Researcher: How does a binder grip a surface where greasy rings lie beside acidic side chains and exposed backbone? That is the problem at this site on neocarzinostatin, and our binder is a nanobody.

The target is: MVPISIIRNRVAKVAVGSAAVLGLAVGFQTPAVAAAPTATVTPSSGLSDGTVVKVAGAGLQAGTAYDVGQCAWVDTGVLACNPADFSSVTADANGSASTSLTVRRSFEGFLFDGTRWGTVDCTTAACQVGLSDAAGNGPEGVAISFN

The starting nanobody is: QVQLVETGGGLVQPGGSLRLSCTASGFTFAFFDMNWVRQAPGKGLEWLSGIEKVDQNTYYADSVKGRFTISRDNAKNTLYLQMNSLQPDDTAVYFCAKSRPSRDPDFGDLDALDYWGQGTQVTVSS

Predicted complex (target, then binder):
């Protein structure tokens, strides 16, 4: 399981507010991010439906807005998400962000193209919470579990 | 990079119809509320219509209610505005705009819109 971000379709292209530095974007992007971004979710286990969790990110791109949401792996390589409860947070100058998210034990899941998957039950599905910028970049999703 | 590109503007006679399209890229279109906004010559921005993500409930400013219809095709990442019974006062640049995520979206609040297209000109003239 290797979620690069909770919203994969946003990774279709590197968002280039740096389009002016076209020749450097390929080789220089990696050194600009000193460490891989990380996320934490507290609490992340023993959850009840409707629990409000704290979602924190570190190593984020300063000044960038991140969408925060709950998704589940519902098939090999297939994420279904709960956009009804999505939140947003902007990373501060230190690349840190923290916000709240209401998580659901069960939700109507939607694929990235908007197709309704159906009911996702996080007591059996591999549910996670993550942060993603508009381009789909962000830390690996954090697994969550419900009673 | 978020991009919103409006097309379908043009010149139309009073009483005519026009359909605008907005093609979205750089974000998961289906997960966000979408909006149409216009700016008439010499005027401020006027929010016209919004459509919710996934559930597609629609909302309209009084000035266009009954004449304009917002819709979306999430599989094509495209937002639409069907404009009927057009009048000279509908002459404006029309913008497609994405809402910032919120549990309780406040349609009509221009400050809630985080990304905008470049706009398409609609001219209603004899």
């Amino acid at each position: 399981m290797v979620p690069i971000s909770i919203i994969r379709n946003r990774v279709a292209k590197v968002a280039v507010g740096s389009a002016a530095v076209l020749g450097l974007a390929v080789g220089f992007q990696t050194p600009a991010v000193a460490a891989a971004p990380t996320a934490t979710v507290t609490p992340s286990s023993g959850l009840s439906d409707g629990t409000v969790v704290k979602v924190a990110g570190a190593g984020l791109q300063a000044g960038t807005a991140y969408d925060v949401g709950q998704c589940a792996w519902v098939d090999t390589g297939v994420l279904a998400c709960n956009p009804a409860d999505f939140s947003s947070v902007t990373a501060d100058a230190n690349g840190s962000a923290s916000t709240s998210l209401t998580v659901r034990r069960s939700f109507e899941g939607f694929l990235f193209d908007g197709t309704r998957w159906g009911t996702v039950d996080c007591t059996t599905a591999a549910c996670q919470v993550g942060l993603s910028d508009a381009a789909g970049n962000g830390p690996e999703g954090v697994a969550i579990s419900f009673n | 990079q978020v991009q919103l590109v409006e097309t379908g503007g043009g010149l139309v006679q009073p009483g005519g119809s026009l359909r605008l399209s907005c093609t979205a890229s750089g974000f998961t279109f289906a997960f966000f509320d979408m909006n149409w906004v216009r700016q008439a010559p010499g005027k401020g921005l006027e929010w016209l219509s919004g459509i919710e993500k996934v559930d597609q409930n629609t909302y309209y400013a009084d000035s266009v209610k009954g004449r304009f219809t917002i819709s979306r095709d999430n599989a094509k990442n495209t937002l639409y505005l069907q404009m009927n019974s057009l009048q000279p006062d509908d002459t404006a640049v029309y913008f497609c705009a994405k809402s910032r995520p919120s549990r309780d979206p406040d349609f009509g609040d221009l400050d809630a819109l985080d990304y905008w297209g470049q706009g398409t000109q609609v001219t209603v003239s004899s």

Modeller: Every structure and binding outcome here is predicted from a modelled interface rather than measured. Mutations are always in the binder, and numbering is sequential along each chain, with no antibody scheme.

Researcher: The first step is K53D in CDR2, where Lys53 rests against target Pro83. Which way does affinity shift?

Modeller: Downward, by prediction. No reliable pose emerges; aspartate may be too short and polar to cover the proline.

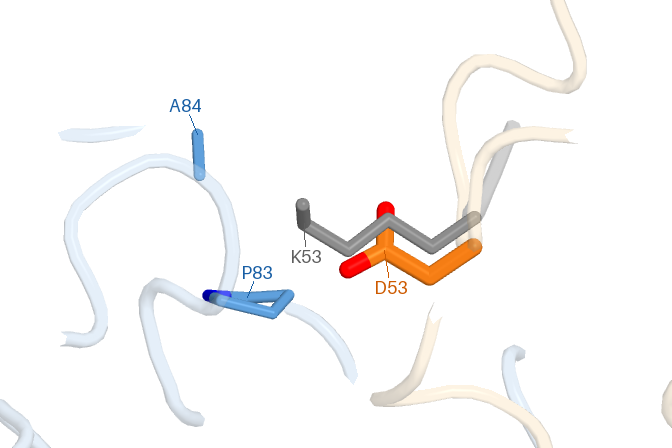
K53D beside target Pro83 and Ala84, with the old side chain gray, the new one orange and target residues blue. Each close-up shows one of several predicted models, with close polar atoms joined by dashes; the text goes by what most predictions agree on, which may be fewer bonds.

Researcher: In CDR1, Gly26 grazes target Ala134 and Ala135. Is binding lower or higher after G26V?

Modeller: Predicted binding is essentially the same. Valine meets target Ala135 and the pose shifts. Binder Lys98 gains a salt bridge to target Asp67, but binder Asp114 approaches that same acid, perhaps cancelling the benefit.

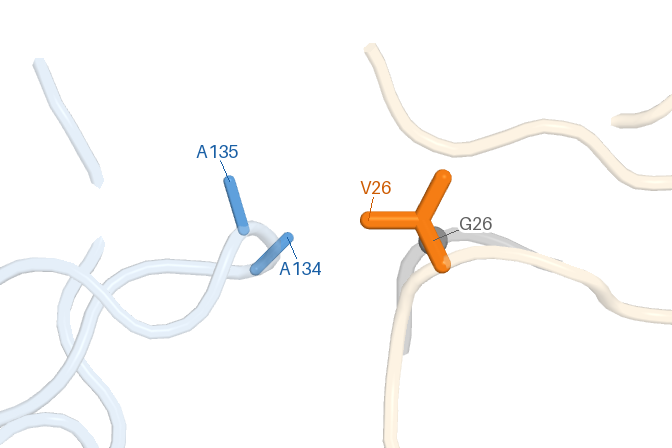
G26V beside target Ala134 and Ala135.

Researcher: Binder Phe27 brushes target Ala134, and binder Ala30 skims target Phe112 through Gly114. Might F27W with A30N bind more poorly?

Modeller: Yes, far poorer binding is expected, with no dependable pose. Either larger side chain might crowd CDR1.

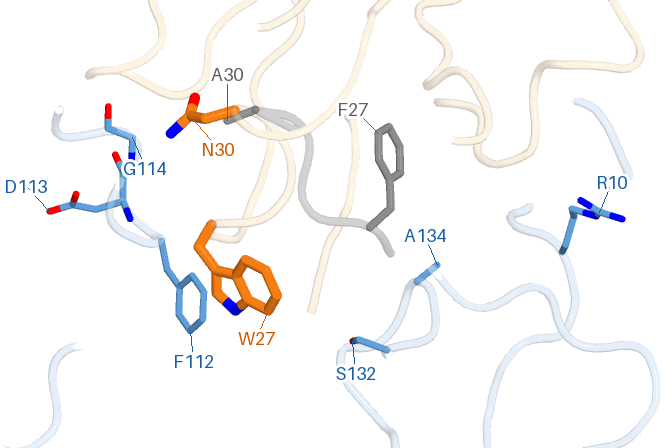
F27W and A30N near target Phe112, Asp113, Gly114 and Ala134.

Researcher: Binder Phe31 nestles among target Cys81, Pro83, Phe86, Phe110, Leu111 and Phe112, sharing the proline with binder Lys53. Do F31Y and K53Y make a better binder?

Modeller: No, a far worse one is predicted, and its placement is uncertain. Burying a hydroxyl in that hydrophobic pocket could be costly, though K53Y may contribute.

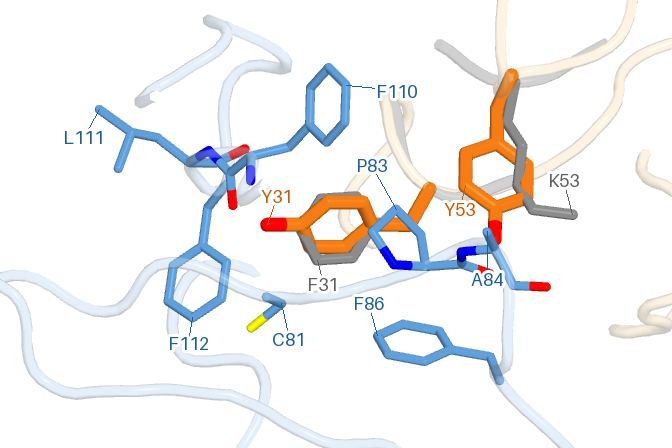
F31Y and K53Y laid onto the earlier pose, near target Pro83, Phe86, Phe110 and Phe112.

Researcher: Binder Thr28 touches target Phe112, while Arg103 in CDR3 just reaches target Asp85 and Thr102. Is T28D with R103L a downgrade?

Modeller: Yes, a large predicted downgrade, without a convincing pose. Adding an acid while removing a positive charge may suit this acidic site poorly.

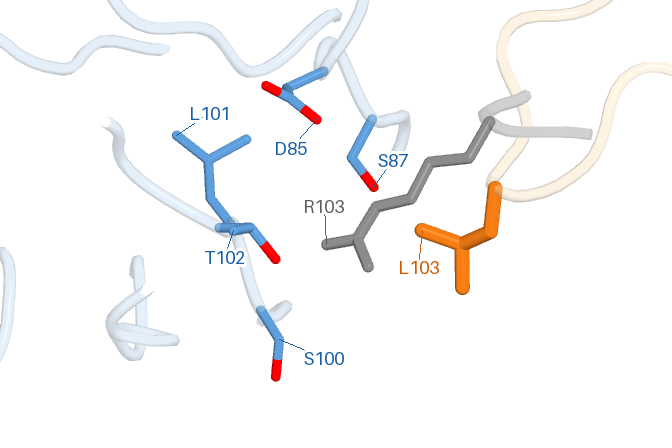
R103L laid onto the earlier pose, near target Asp85 and Thr102.

Researcher: F31T changes the pocket residue, and V54K replaces a CDR2 valine lying against target Phe110. Is the pair an upgrade?

Modeller: No, a steep downgrade is predicted, with no trustworthy pose. Both mutations plausibly sacrifice hydrophobic packing. The starting design remains the running best.

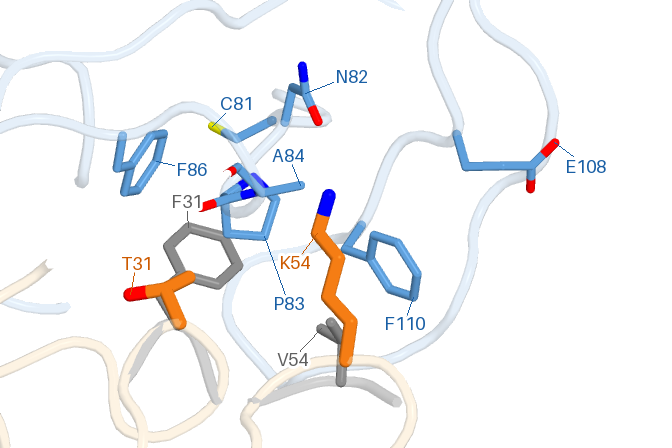
F31T and V54K laid onto the earlier pose, near target Pro83, Phe86 and Phe110.

Researcher: Pro101 in CDR3 leans on target Ser88. Which way does P101K move affinity?

Modeller: Upward, by prediction, making this the running best. Lysine only brushes target Phe86 and Ser87, but the pose shifts: binder Thr28 hydrogen-bonds to target Asp67, and binder Phe32 meets target Phe86. The gain may come from this reseating more than from lysine's own contacts.

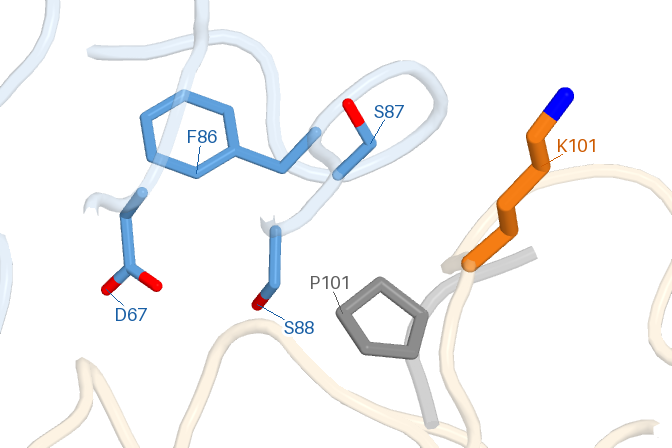
P101K with target Asp67, Phe86, Ser87 and Ser88.

Researcher: Binder Arg103 now has a backbone hydrogen bond with target Ala84 and a salt bridge to target Asp85, despite target Arg104 nearby. Binder Gly26 grazes target Ala134. Is binding lower or higher after G26L with R103Y?

Modeller: Lower, in the prediction. Leucine contacts target Ala134 and tyrosine target Ala84, but that packing probably cannot repay the lost salt bridge and hydrogen bond.

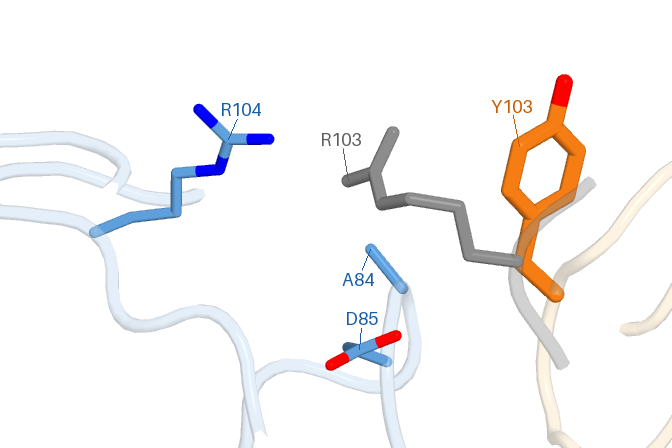
R103Y beside target Ala84, Asp85 and Arg104.

Researcher: K53A with R103S shortens the side chains meeting target Pro83 and Asp85. Might that bind more poorly?

Modeller: Yes, poorer binding is expected. Alanine makes no lasting contact, and serine only skims target Ala84. Those losses apparently outweigh a new backbone hydrogen bond between binder Arg100 and target Ser88.

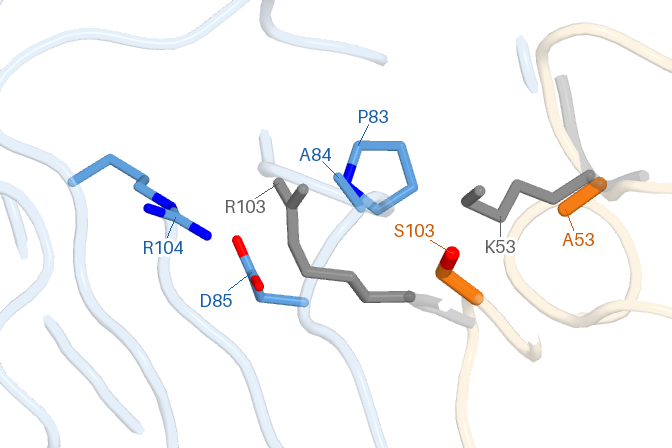
K53A and R103S near target Pro83, Ala84 and Asp85.

Researcher: Ser102 in CDR3 hydrogen-bonds to the target backbone at Pro83 and Phe86. Does S102R, with K53A at the proline contact, make a better binder?

Modeller: No, a far worse one is predicted. Arginine lies against target Pro83 and Ala84 and keeps the backbone bond to Phe86. However, the proline loses both serine's hydrogen bond and lysine's packing, and either could matter.

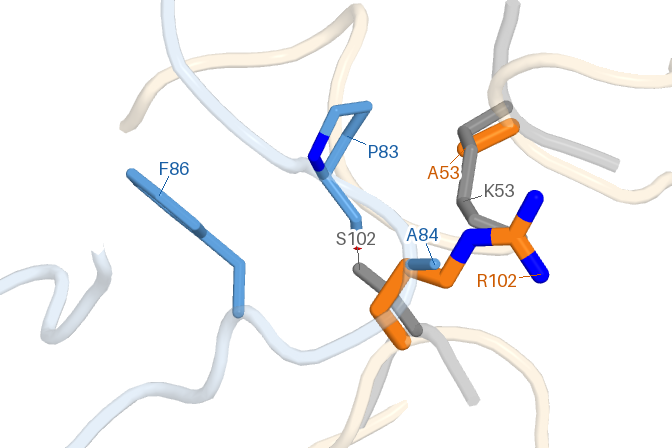
S102R and K53A near target Pro83, Ala84 and Phe86.

Researcher: Binder Val54 touches target Pro83 and Phe110, while binder Gly26 hardly reaches target Ala134. Should G26R with V54I be considered a downgrade?

Modeller: Yes, a predicted downgrade. The pose shifts, yet both positions keep their partners, so the contacts don't explain it.

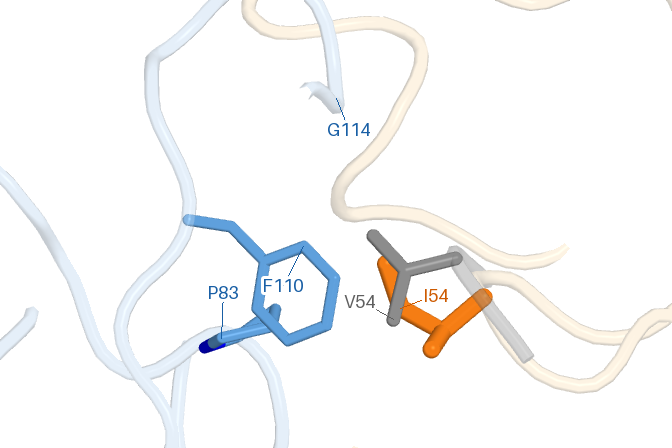
V54I beside target Pro83, Phe110 and Gly114.

Researcher: F31L changes the pocket residue, and R100Q replaces a CDR3 arginine grazing target Ser87 and Ser88. Is that an upgrade?

Modeller: No, a large downgrade is expected, with no settled pose. Leucine may fill the pocket less well than a flat ring, though its effect isn't isolated.

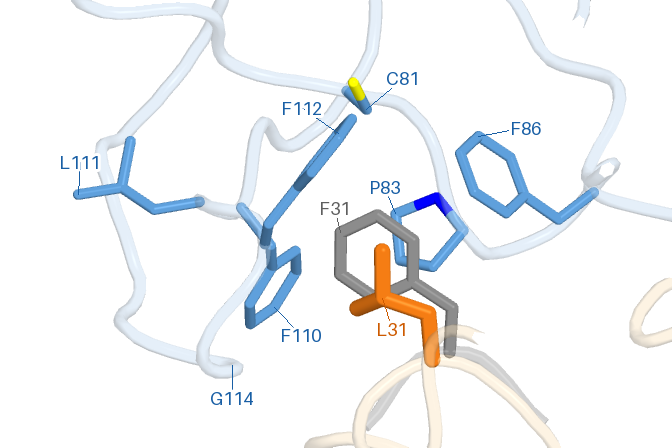
F31L among target Cys81, Pro83, Phe86, Phe110 and Phe112.

Researcher: Phe32 in CDR1 sits against target Asp67, Phe86 and Ser87. Which way does F32R shift affinity?

Modeller: Neither way; predicted affinity is about unchanged. Arginine forms a salt bridge with target Asp67 and a hydrogen bond to the backbone of target Ser87, seemingly a fair trade for the ring's packing, while CDR3 both gains and loses contacts. The running best keeps phenylalanine.

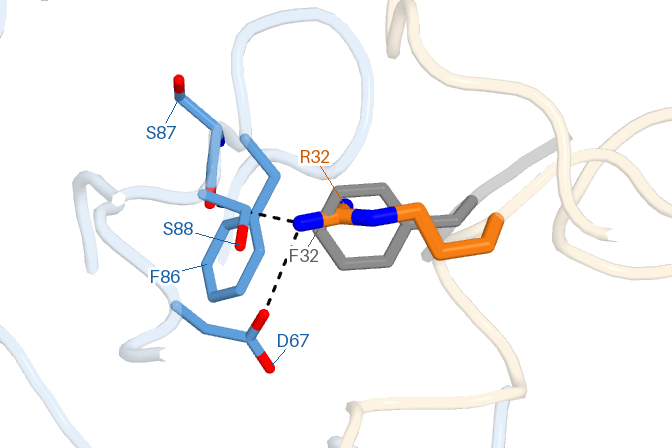
F32R beside target Asp67, Phe86 and Ser87.

Researcher: S102T adds a methyl to the serine holding the target backbone at Pro83 and Phe86. Is binding lower or higher?

Modeller: Lower, as modelled. Threonine still hydrogen-bonds to both, but the backbone-to-backbone bond with target Phe86 disappears. Its branch may hinder the chains' close approach.

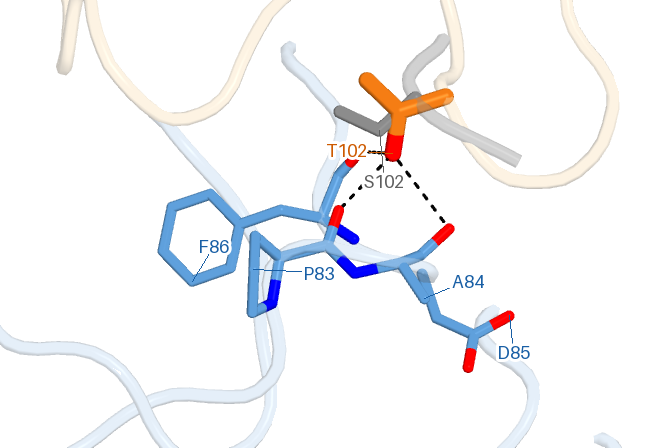
S102T beside target Pro83 through Phe86.

Researcher: Binder Thr28 hydrogen-bonds to target Asp67 and touches target Phe112; binder Asp114 skims target Ser88. Might T28I with D114E bind more poorly?

Modeller: No, it is expected to bind better and becomes the running best. Isoleucine gives up the side-chain hydrogen bond, keeps the backbone one, and packs against both target residues. Glutamate still only skims target Ser88. Added packing is a plausible cause, but neither mutation is isolated.

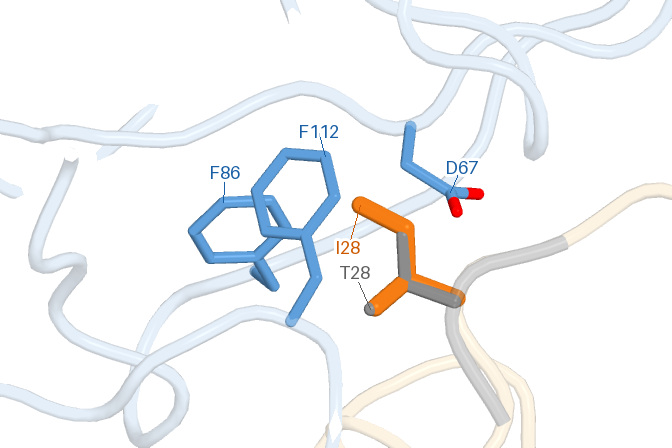
T28I beside target Asp67, Phe86 and Phe112.

Researcher: F31W enlarges the ring seated in the target's hydrophobic pocket. Does it make a better binder?

Modeller: No, a far worse one is predicted, lacking any reliable pose. Tryptophan is probably too bulky for a pocket that fits phenylalanine closely.

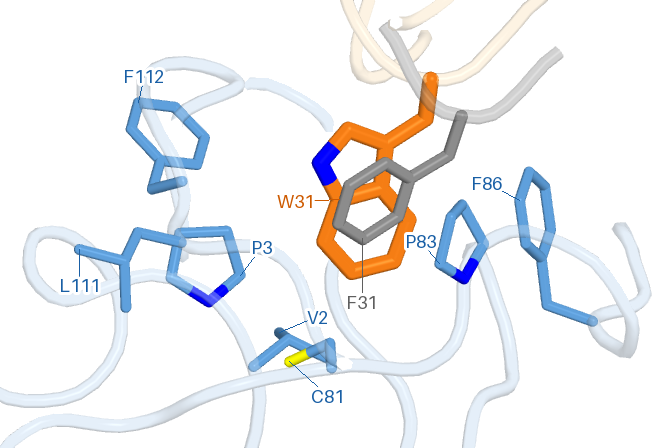
F31W among target Cys81, Pro83, Phe86, Leu111 and Phe112.

Researcher: Thr58 in CDR2 has no stable target contact, and binder Lys101 now rests on target Ser87. Is T58A with K101P a downgrade?

Modeller: No, a predicted upgrade, and both are kept. Alanine stays off the target, and the restored proline also rests on Ser87. The contacts don't explain the gain, though proline might stiffen CDR3 helpfully in this background.

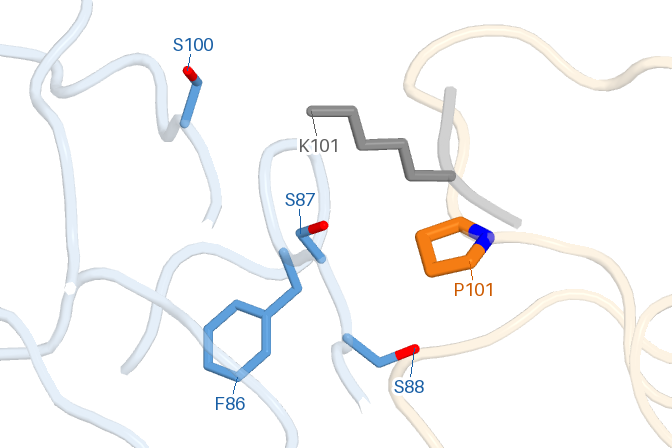
K101P beside target Phe86, Ser87 and Ser88.

Researcher: Which design is best overall?

Modeller: The one carrying T28I, T58A and D114E, with position 101 back to proline. It is predicted to bind far better than the start, with a confidently modelled interface.

Its sequence is: QVQLVETGGGLVQPGGSLRLSCTASGFIFAFFDMNWVRQAPGKGLEWLSGIEKVDQNAYYADSVKGRFTISRDNAKNTLYLQMNSLQPDDTAVYFCAKSRPSRDPDFGDLDALEYWGQGTQVTVSS

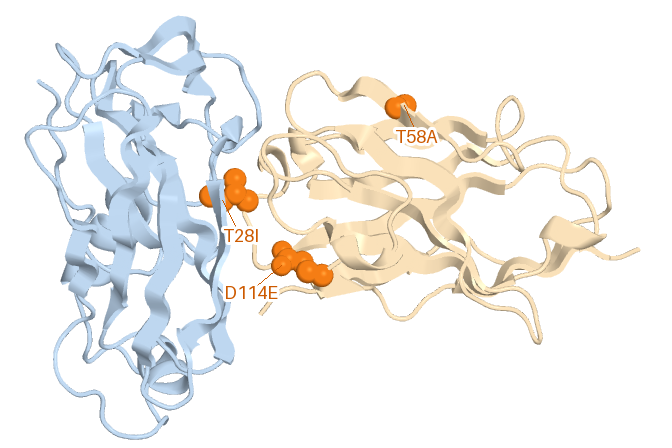
The final complex, with the target pale blue, the binder pale orange and side chains that differ from the start as orange spheres.

Researcher: What does this target want from a binder?

Modeller: The predictions favor a hydrophobic center: binder Phe31 in the pocket, with Ile28 on target Phe112, Val54 on target Phe110 and the long Lys53 side chain on target Pro83. Around it, they favor a small serine at binder 102 and arginine at 103 to pair with target Asp85. Binder position 32 accepts phenylalanine or arginine against target Asp67, while enlarging binder Gly26 shows no benefit.

They argue against shortening binder Lys53, enlarging Ser102 or removing the charge of Arg103, although much of that evidence comes from paired mutations. Above all, they favor keeping binder Phe31, since every variant replacing it, whether with something smaller, larger or more polar, is predicted to bind far worse.